# Tuning a nanobody against a DUF488 family protein

The starting nanobody meets its target, a DUF488 family protein from Cryosericum, along two neighbouring surfaces. Its CDR2 loop and framework lie against a target helix, while its CDR3 loop follows an exposed target loop.

Target sequence: MPKPIQAKRVYEEYSPDDGTRVLVERLWPRGFTRERLHADSWLREIAPTAELRTWYAHDVAKWPEFVTRYTAQFDTQPDLVESLLQIARHGPLTLLYAAKDTEHNSALVLLNYLKGQLKAR

Starting nanobody: QVQLVESGGGVVQAGGSLRLSCAASGSLDDFLNIAWYRQAPGNVRRLVAAIILRPDGPNYEDSVRGRFTISRDNAENTVSLQMNSLKPEDTAIYYCNVVRRLTFPSSSAFSWGQGTQVTVSS

The predicted pose of the binder on its target:
Amino acid sequence: MPKPIQAKRVYEEYSPDDGTRVLVERLWPRGFTRERLHADSWLREIAPTAELRTWYAHDVAKWPEFVTRYTAQFDTQPDLVESLLQIARHGPLTLLYAAKDTEHNSALVLLNYLKGQLKAR
Amino acid sequence: QVQLVESGGGVVQAGGSLRLSCAASGSLDDFLNIAWYRQAPGNVRRLVAAIILRPDGPNYEDSVRGRFTISRDNAENTVSLQMNSLKPEDTAIYYCNVVRRLTFPSSSAFSWGQGTQVTVSS
């Protein structure tokens, strides 16, 4: 049975149906306590590298190239990607992110990548 | 920081058995996932077996299914990999890896041991 995988902003309401909740931001969300965030783990290593984040600087004009570069990062992190896939195969997985732009953010790139990997396997 | 110590590697004849252990500095309940990976010469590190510390059972790479068994030992606070019917292609450095539950103060959730060599001779 396929297990749901999704991305949620940290400000969206917690649901028990979220399954395993993993924060995929490099920095802890401003103003959140551990209790408010409700994350099961913080996998900051899967977030965009500092170089990529600095280069992108939330410039939506760079979005297609950001997607390409961030996806290429996953090829250098097969162990981290596999860890997330193992979690997703055993239950629902929710990627937590803080970015205001809900259409152009790193968690969506990772989400789409993981969905593609789950289909191929 | 989580400290992981692998042990149990060595040299064994094809068809033989070895048991690897991964001792963690913290409780096994602190982890979402514990896994064994291996890296053969000239290759990337690949998943061998994972145990999700949830109700679900273990997961195995296809080439080791039926031969390897991952298990936890709550009394010893270790995770083991029993490797039976070993083949020369199982020769590799074996690494223990964990994904940690969020704890305060937060640190890297993703940790590796130093690895233990397994060599299977013909």

Residues are numbered sequentially along each chain, not by an antibody scheme. On the helix, binder Arg45 forms a salt bridge with target Asp79, and binder Ile52 rests against target Gln86 and His90. Along the loop, binder Arg100 and Leu102 hydrogen-bond through their backbones to target Ser41 and Asp40.

All structures and binding effects here are computed, reflecting a model's judgement of the interface rather than any measurement. Each trial is compared with the reference, the best design up to that point.

## CDR3 and the target's surface

What happens when binder Phe104 changes to Tyr? The CDR3 phenylalanine lies against target Arg34.

Prediction: binding is essentially unchanged, and the reference stays. Tyrosine only grazes Arg34, and its added hydroxyl seems to bring no advantage.

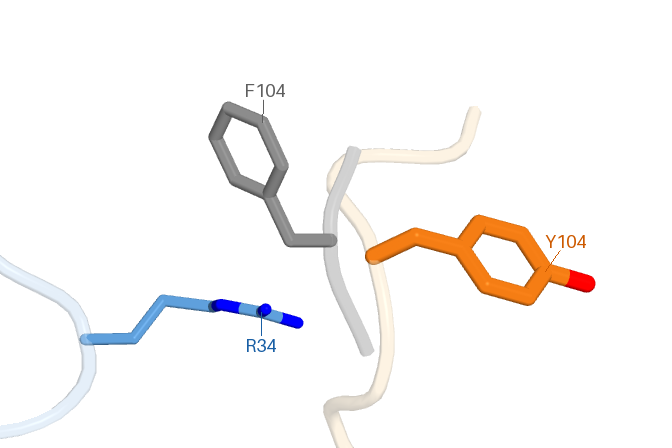
Phe104 to Tyr beside target Arg34, with the old side chain in gray, the new one in orange and target residues in blue. Here and below, any dashes link polar atoms that lie close in one sampled model; the text follows the consensus of the predictions, so the two can differ.

What does binder Val99 to Ile do? This CDR3 valine only brushes target Ser41 and Ser83.

Prediction: affinity rises, and Ile99 joins the reference. Isoleucine settles against Ser83 on the helix. Its extra carbon probably fills space that valine leaves open.

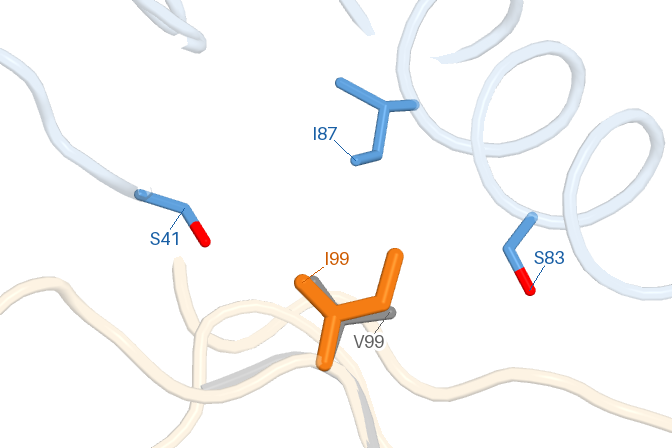
Val99 to Ile, with target Ser41, Ser83 and Ile87.

How does binder Ala109 to Pro fare? The alanine, late in CDR3, sits lightly against target Ser41, Trp42, Leu43 and Glu45.

Prediction: binding is weaker, so alanine stays. Proline contacts Leu43, and binder Ser106 meets Trp42. These additions don't explain the loss, though proline may restrict the backbone unfavorably.

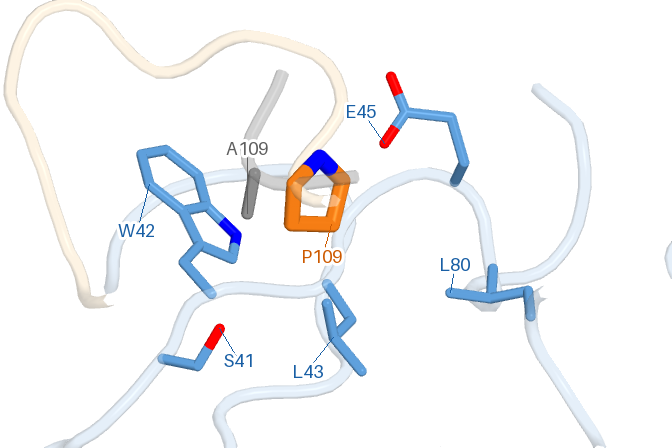
Ala109 to Pro, with target Ser41, Trp42, Leu43, Glu45 and Leu80.

## CDR1 and CDR2 around Thr20 and His90

What follows from binder Leu32 to Phe? This CDR1 leucine rests on target Thr20 and Asp40.

Prediction: the mutation is expected to reduce affinity and is set aside. The ring keeps Thr20 but trades Asp40 for target Ile87. Binder Arg54, Pro55 and Ser106 also pick up contacts, so the bulkier residue may shift the fit without improving it.

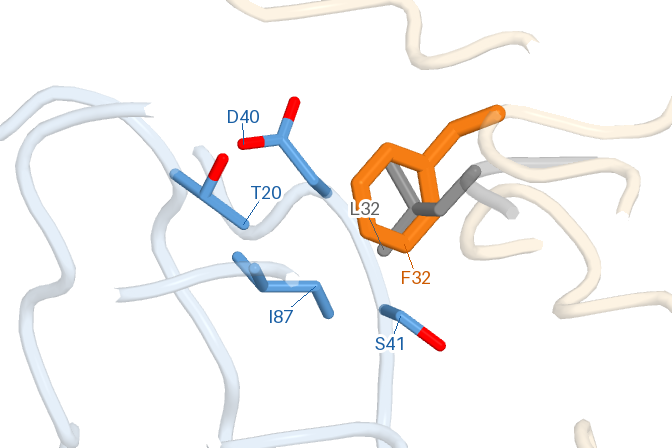
Leu32 to Phe, with target Thr20, Asp40, Ser41 and Ile87.

What about binder Arg54 to Tyr together with Arg100 to Lys? In the reference, Arg54 of CDR2 grazes target Thr20, and the Arg100 backbone bonds to target Ser41.

Prediction: the pair is less likely to bind, by the model, and both arginines stay. The model cannot place this variant reliably, so there are no new contacts to interpret, and neither mutation can be singled out.

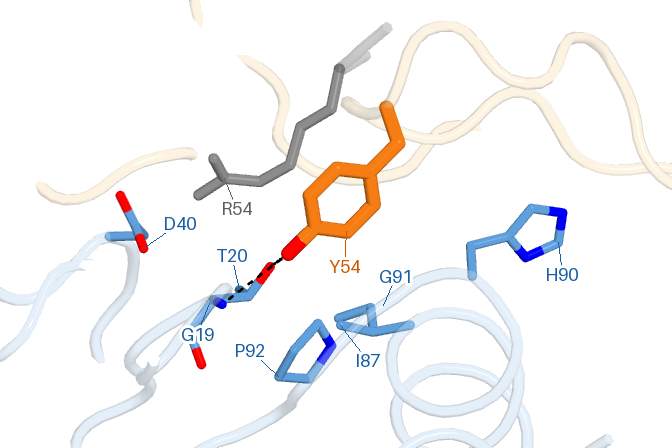
Arg54 to Tyr, with nearby target residues including Thr20, Asp40, Ile87 and His90.

What comes of pairing binder Ile52 to Phe with Pro105 to Asp? Ile52 now lies against target Ile87 and His90, while Pro105 in CDR3 skims target Trp42.

Prediction: binding is stronger, and both mutations carry forward. Phe52 spans target Gln86, Ile87 and His90, and the Asp105 backbone hydrogen-bonds to target Arg44. Binder Phe104 and Ala109 gain contacts, while Asn59 and Leu102 lose some. Broader coverage of the helix or a more flexible CDR3 could be responsible, but the trial cannot separate them.

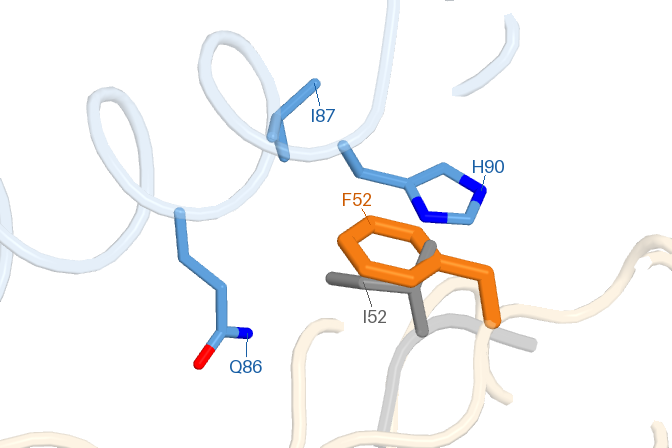
Ile52 to Phe, with target Gln86, Ile87 and His90.

What if binder Pro55 becomes Asp? This CDR2 proline has no lasting contact with the target.

Prediction: a gain, and Asp55 enters the reference. The aspartate hydrogen-bonds to target His90. A carboxylate is a good acceptor for a histidine NH, which plausibly anchors this end of the helix.

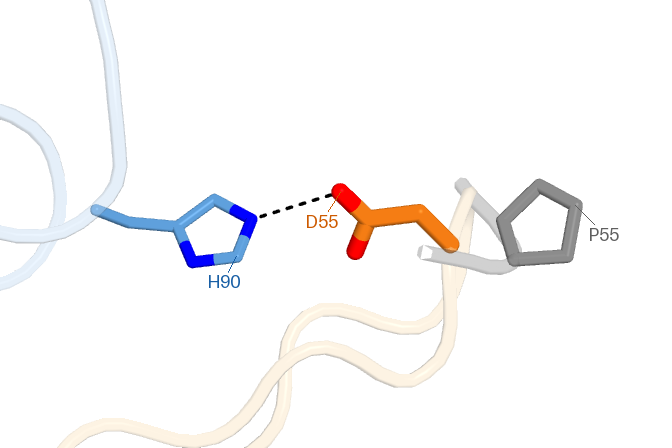
Pro55 to Asp beside target His90.

## The target loop and the middle of the helix

How does the design respond to binder Phe104 to Asp? In the current reference, the ring lies against target Trp28 and Trp42.

Prediction: affinity falls sharply, and phenylalanine stays. Asp104 forms a salt bridge with target Arg34 but leaves both tryptophans. The backbone bond to target Arg44 also passes from binder Asp105 to Ser106. A small, charged group seems a poor substitute for a ring here, even with a partner of opposite charge.

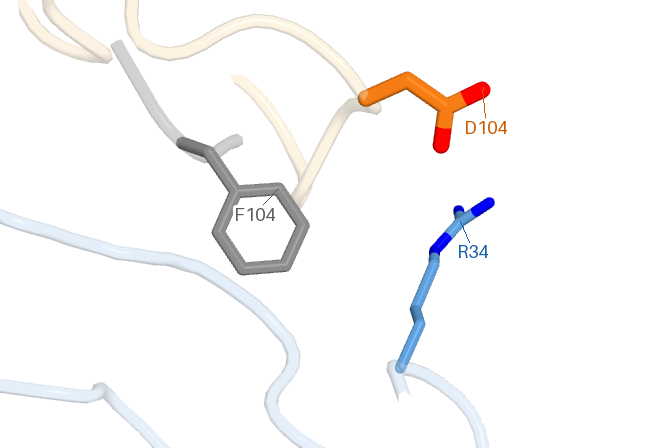
Phe104 to Asp near target Arg34, with the old binder overlaid on the new pose.

What is the effect of binder Phe52 to Thr? The ring covers target Gln86, Ile87 and His90.

Prediction: binding weakens, so the reference keeps Phe52. Threonine reaches only His90. Elsewhere, binder Leu32 shifts and Tyr37 bonds to the backbone of target Asp79, while Phe104 and Asp105 lose their hold on target Trp42 and Arg44. The smaller, polar side chain probably covers too little of the helix.

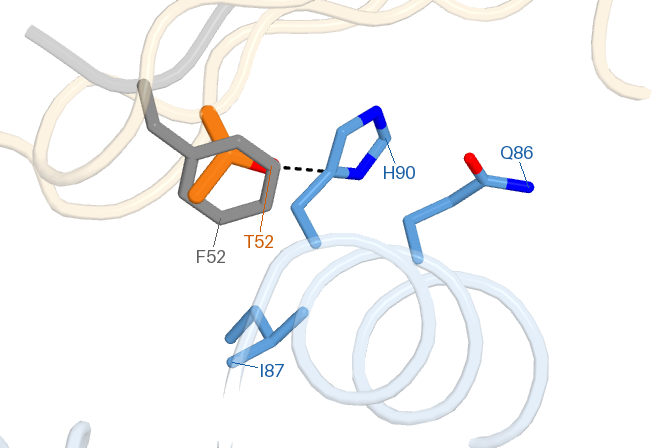
Phe52 to Thr, with target Gln86, Ile87 and His90.

What happens on changing binder Ile99 back to Val? The isoleucine now sits against target Ser83 and Ile87.

Prediction: a large loss, and Ile99 remains. Valine merely grazes target Ser41, Leu43 and Ser83, and a new hydrogen bond from binder Asn59 to target His90 does not compensate. Isoleucine is now favored in two backgrounds, suggesting that its extra reach matters.

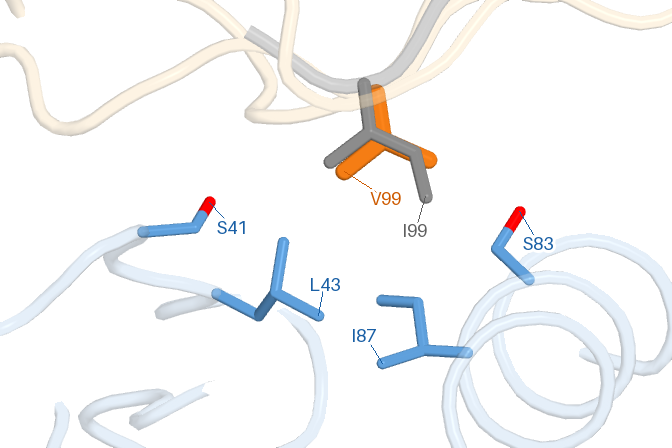
Ile99 to Val, with target Ser41, Leu43, Ser83 and Ile87.

How does binder Asn33 to Met play out? This CDR1 asparagine makes no consistent target contact.

Prediction: the mutation is expected to enhance affinity, and it is kept. Methionine reaches target Ser83, although binder Leu102 loses touch with target Trp42. A long, flexible, nonpolar side chain probably fills the space beside the helix better than a short amide.

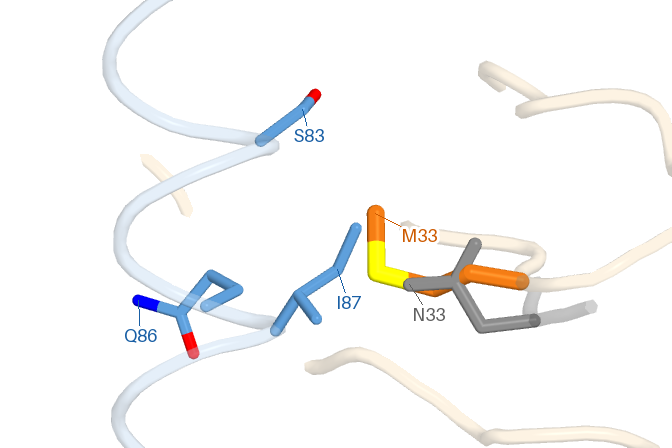
Asn33 to Met, with target Ser83, Gln86 and Ile87.

## The interface from Asp40 to His90 and Arg34

What does binder Arg101 to Leu change? The CDR3 arginine has only glancing contact with target Asp40 and Ser41.

Prediction: affinity holds about level, and the reference keeps arginine. Leucine also just brushes Asp40, and binder Leu102 regains target Trp42. The positive charge apparently contributes little despite the nearby aspartate.

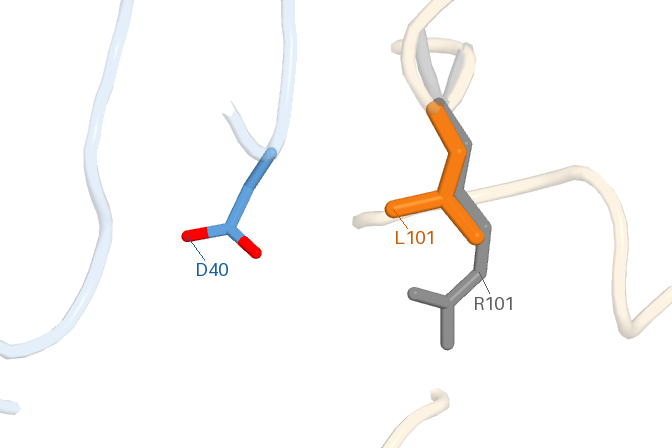
Arg101 to Leu beside target Asp40.

And binder Asp55 to Asn? The aspartate hydrogen-bonds to target His90.

Prediction: affinity drops, so Asp55 stays. Asparagine, like the original proline, makes no steady contact. Because it is nearly the same shape as aspartate, the negative charge is probably what secures the bond.

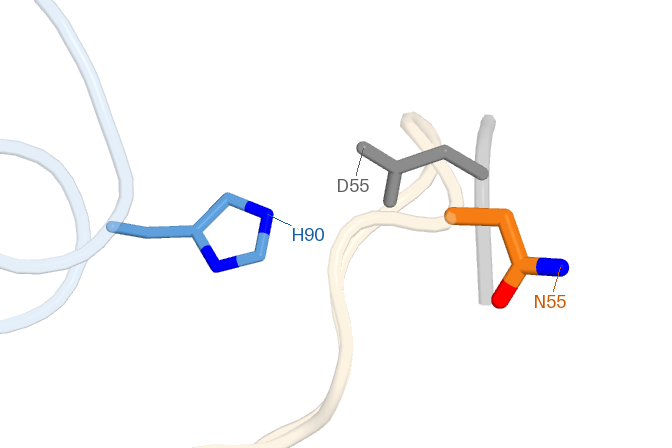
Asp55 to Asn beside target His90.

What results from binder Leu102 to Phe? The leucine nestles among target Trp28, Arg34 and Ser41, with its backbone bonded to that of target Asp40.

Prediction: binding is weaker, and leucine is retained. Phenylalanine contacts target Ser41 and Trp42 but gives up Trp28, Arg34 and the Asp40 bond. Binder Arg100 and Tyr37 also lose their bonds to target Ser41 and Ser83, while binder Leu32 and Arg54 find new partners. The larger ring likely pushes CDR3 out of alignment with the target loop.

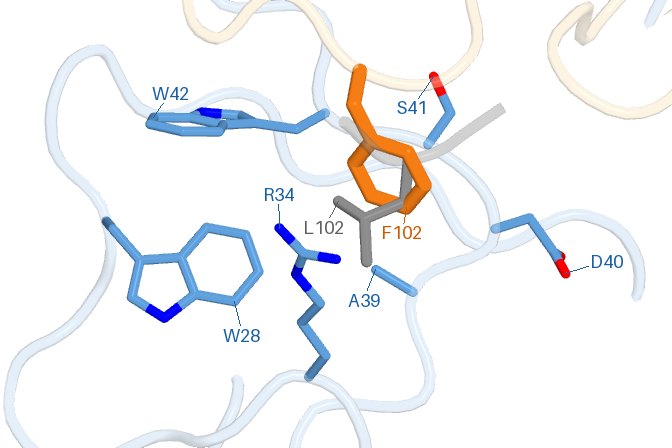
Leu102 to Phe, with target Trp28, Arg34 and the stretch from Ala39 to Trp42.

What do binder Thr103 to Ser and Phe104 to Tyr do together? Thr103 skims target Trp42 and Arg44, while Phe104 lies against target Trp28, Arg34 and Trp42.

Prediction: affinity rises, and the pair is adopted. Both new residues hydrogen-bond to Arg34 through their backbones. Binder Ser106 bonds to target Arg44, and Met33 and Leu102 extend their contacts, while Asn59 loses a bond to the target Gln86 backbone. This suggests that the CDR3 tip has repositioned. Tyr104 alone was neutral in the starting design, but the background has changed, so neither mutation can take the credit.

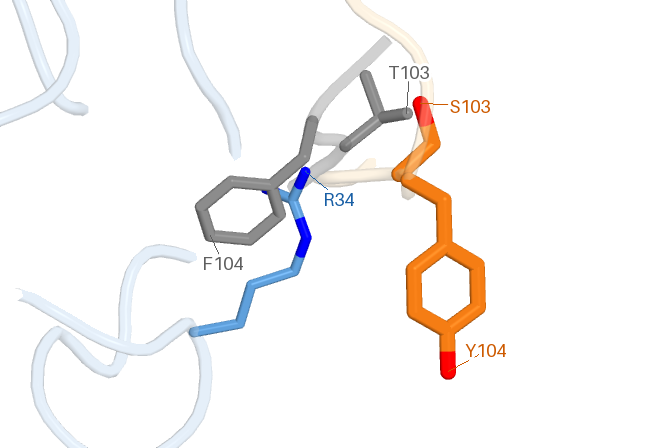
Thr103 to Ser and Phe104 to Tyr near target Arg34, with the old binder overlaid on the new pose.

## The complete interface

The best design overall carries Met33, Phe52, Asp55, Ile99, Ser103, Tyr104 and Asp105. Its predicted binding is much stronger than the starting nanobody's, and the model is confident in the interface.

Final nanobody: QVQLVESGGGVVQAGGSLRLSCAASGSLDDFLMIAWYRQAPGNVRRLVAAIFLRDDGPNYEDSVRGRFTISRDNAENTVSLQMNSLKPEDTAIYYCNVIRRLSYDSSSAFSWGQGTQVTVSS

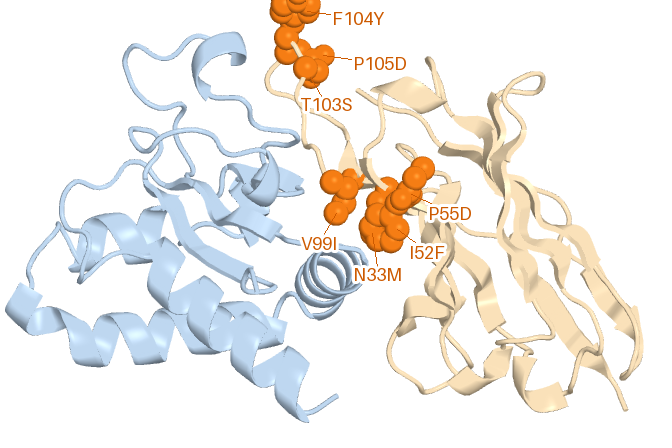
The final complex, with the target in pale blue, the binder in pale orange and the changed side chains as orange spheres.

## What this target wants

Along the target helix, the predictions favor nonpolar side chains with enough reach: binder Ile99 and Met33 at target Ser83, and binder Phe52 across target Gln86, Ile87 and His90. They also favor an acidic residue at binder position 55 to pair with His90. At the helix's other end, binder Tyr37, Arg45, Phe110 and Trp112 surround target Asp79, though no trial tests them.

On the neighbouring surface, the favored design relies on CDR3 backbone hydrogen bonds to target Arg34, Asp40, Ser41 and Arg44. Leucine fits binder position 102, and position 104 accepts either Phe or Tyr.

The predictions argue against smaller residues at binder positions 52 and 99, phenylalanine at 32 or 102, asparagine at 55, aspartate at 104, proline at 109, and Tyr54 combined with Lys100.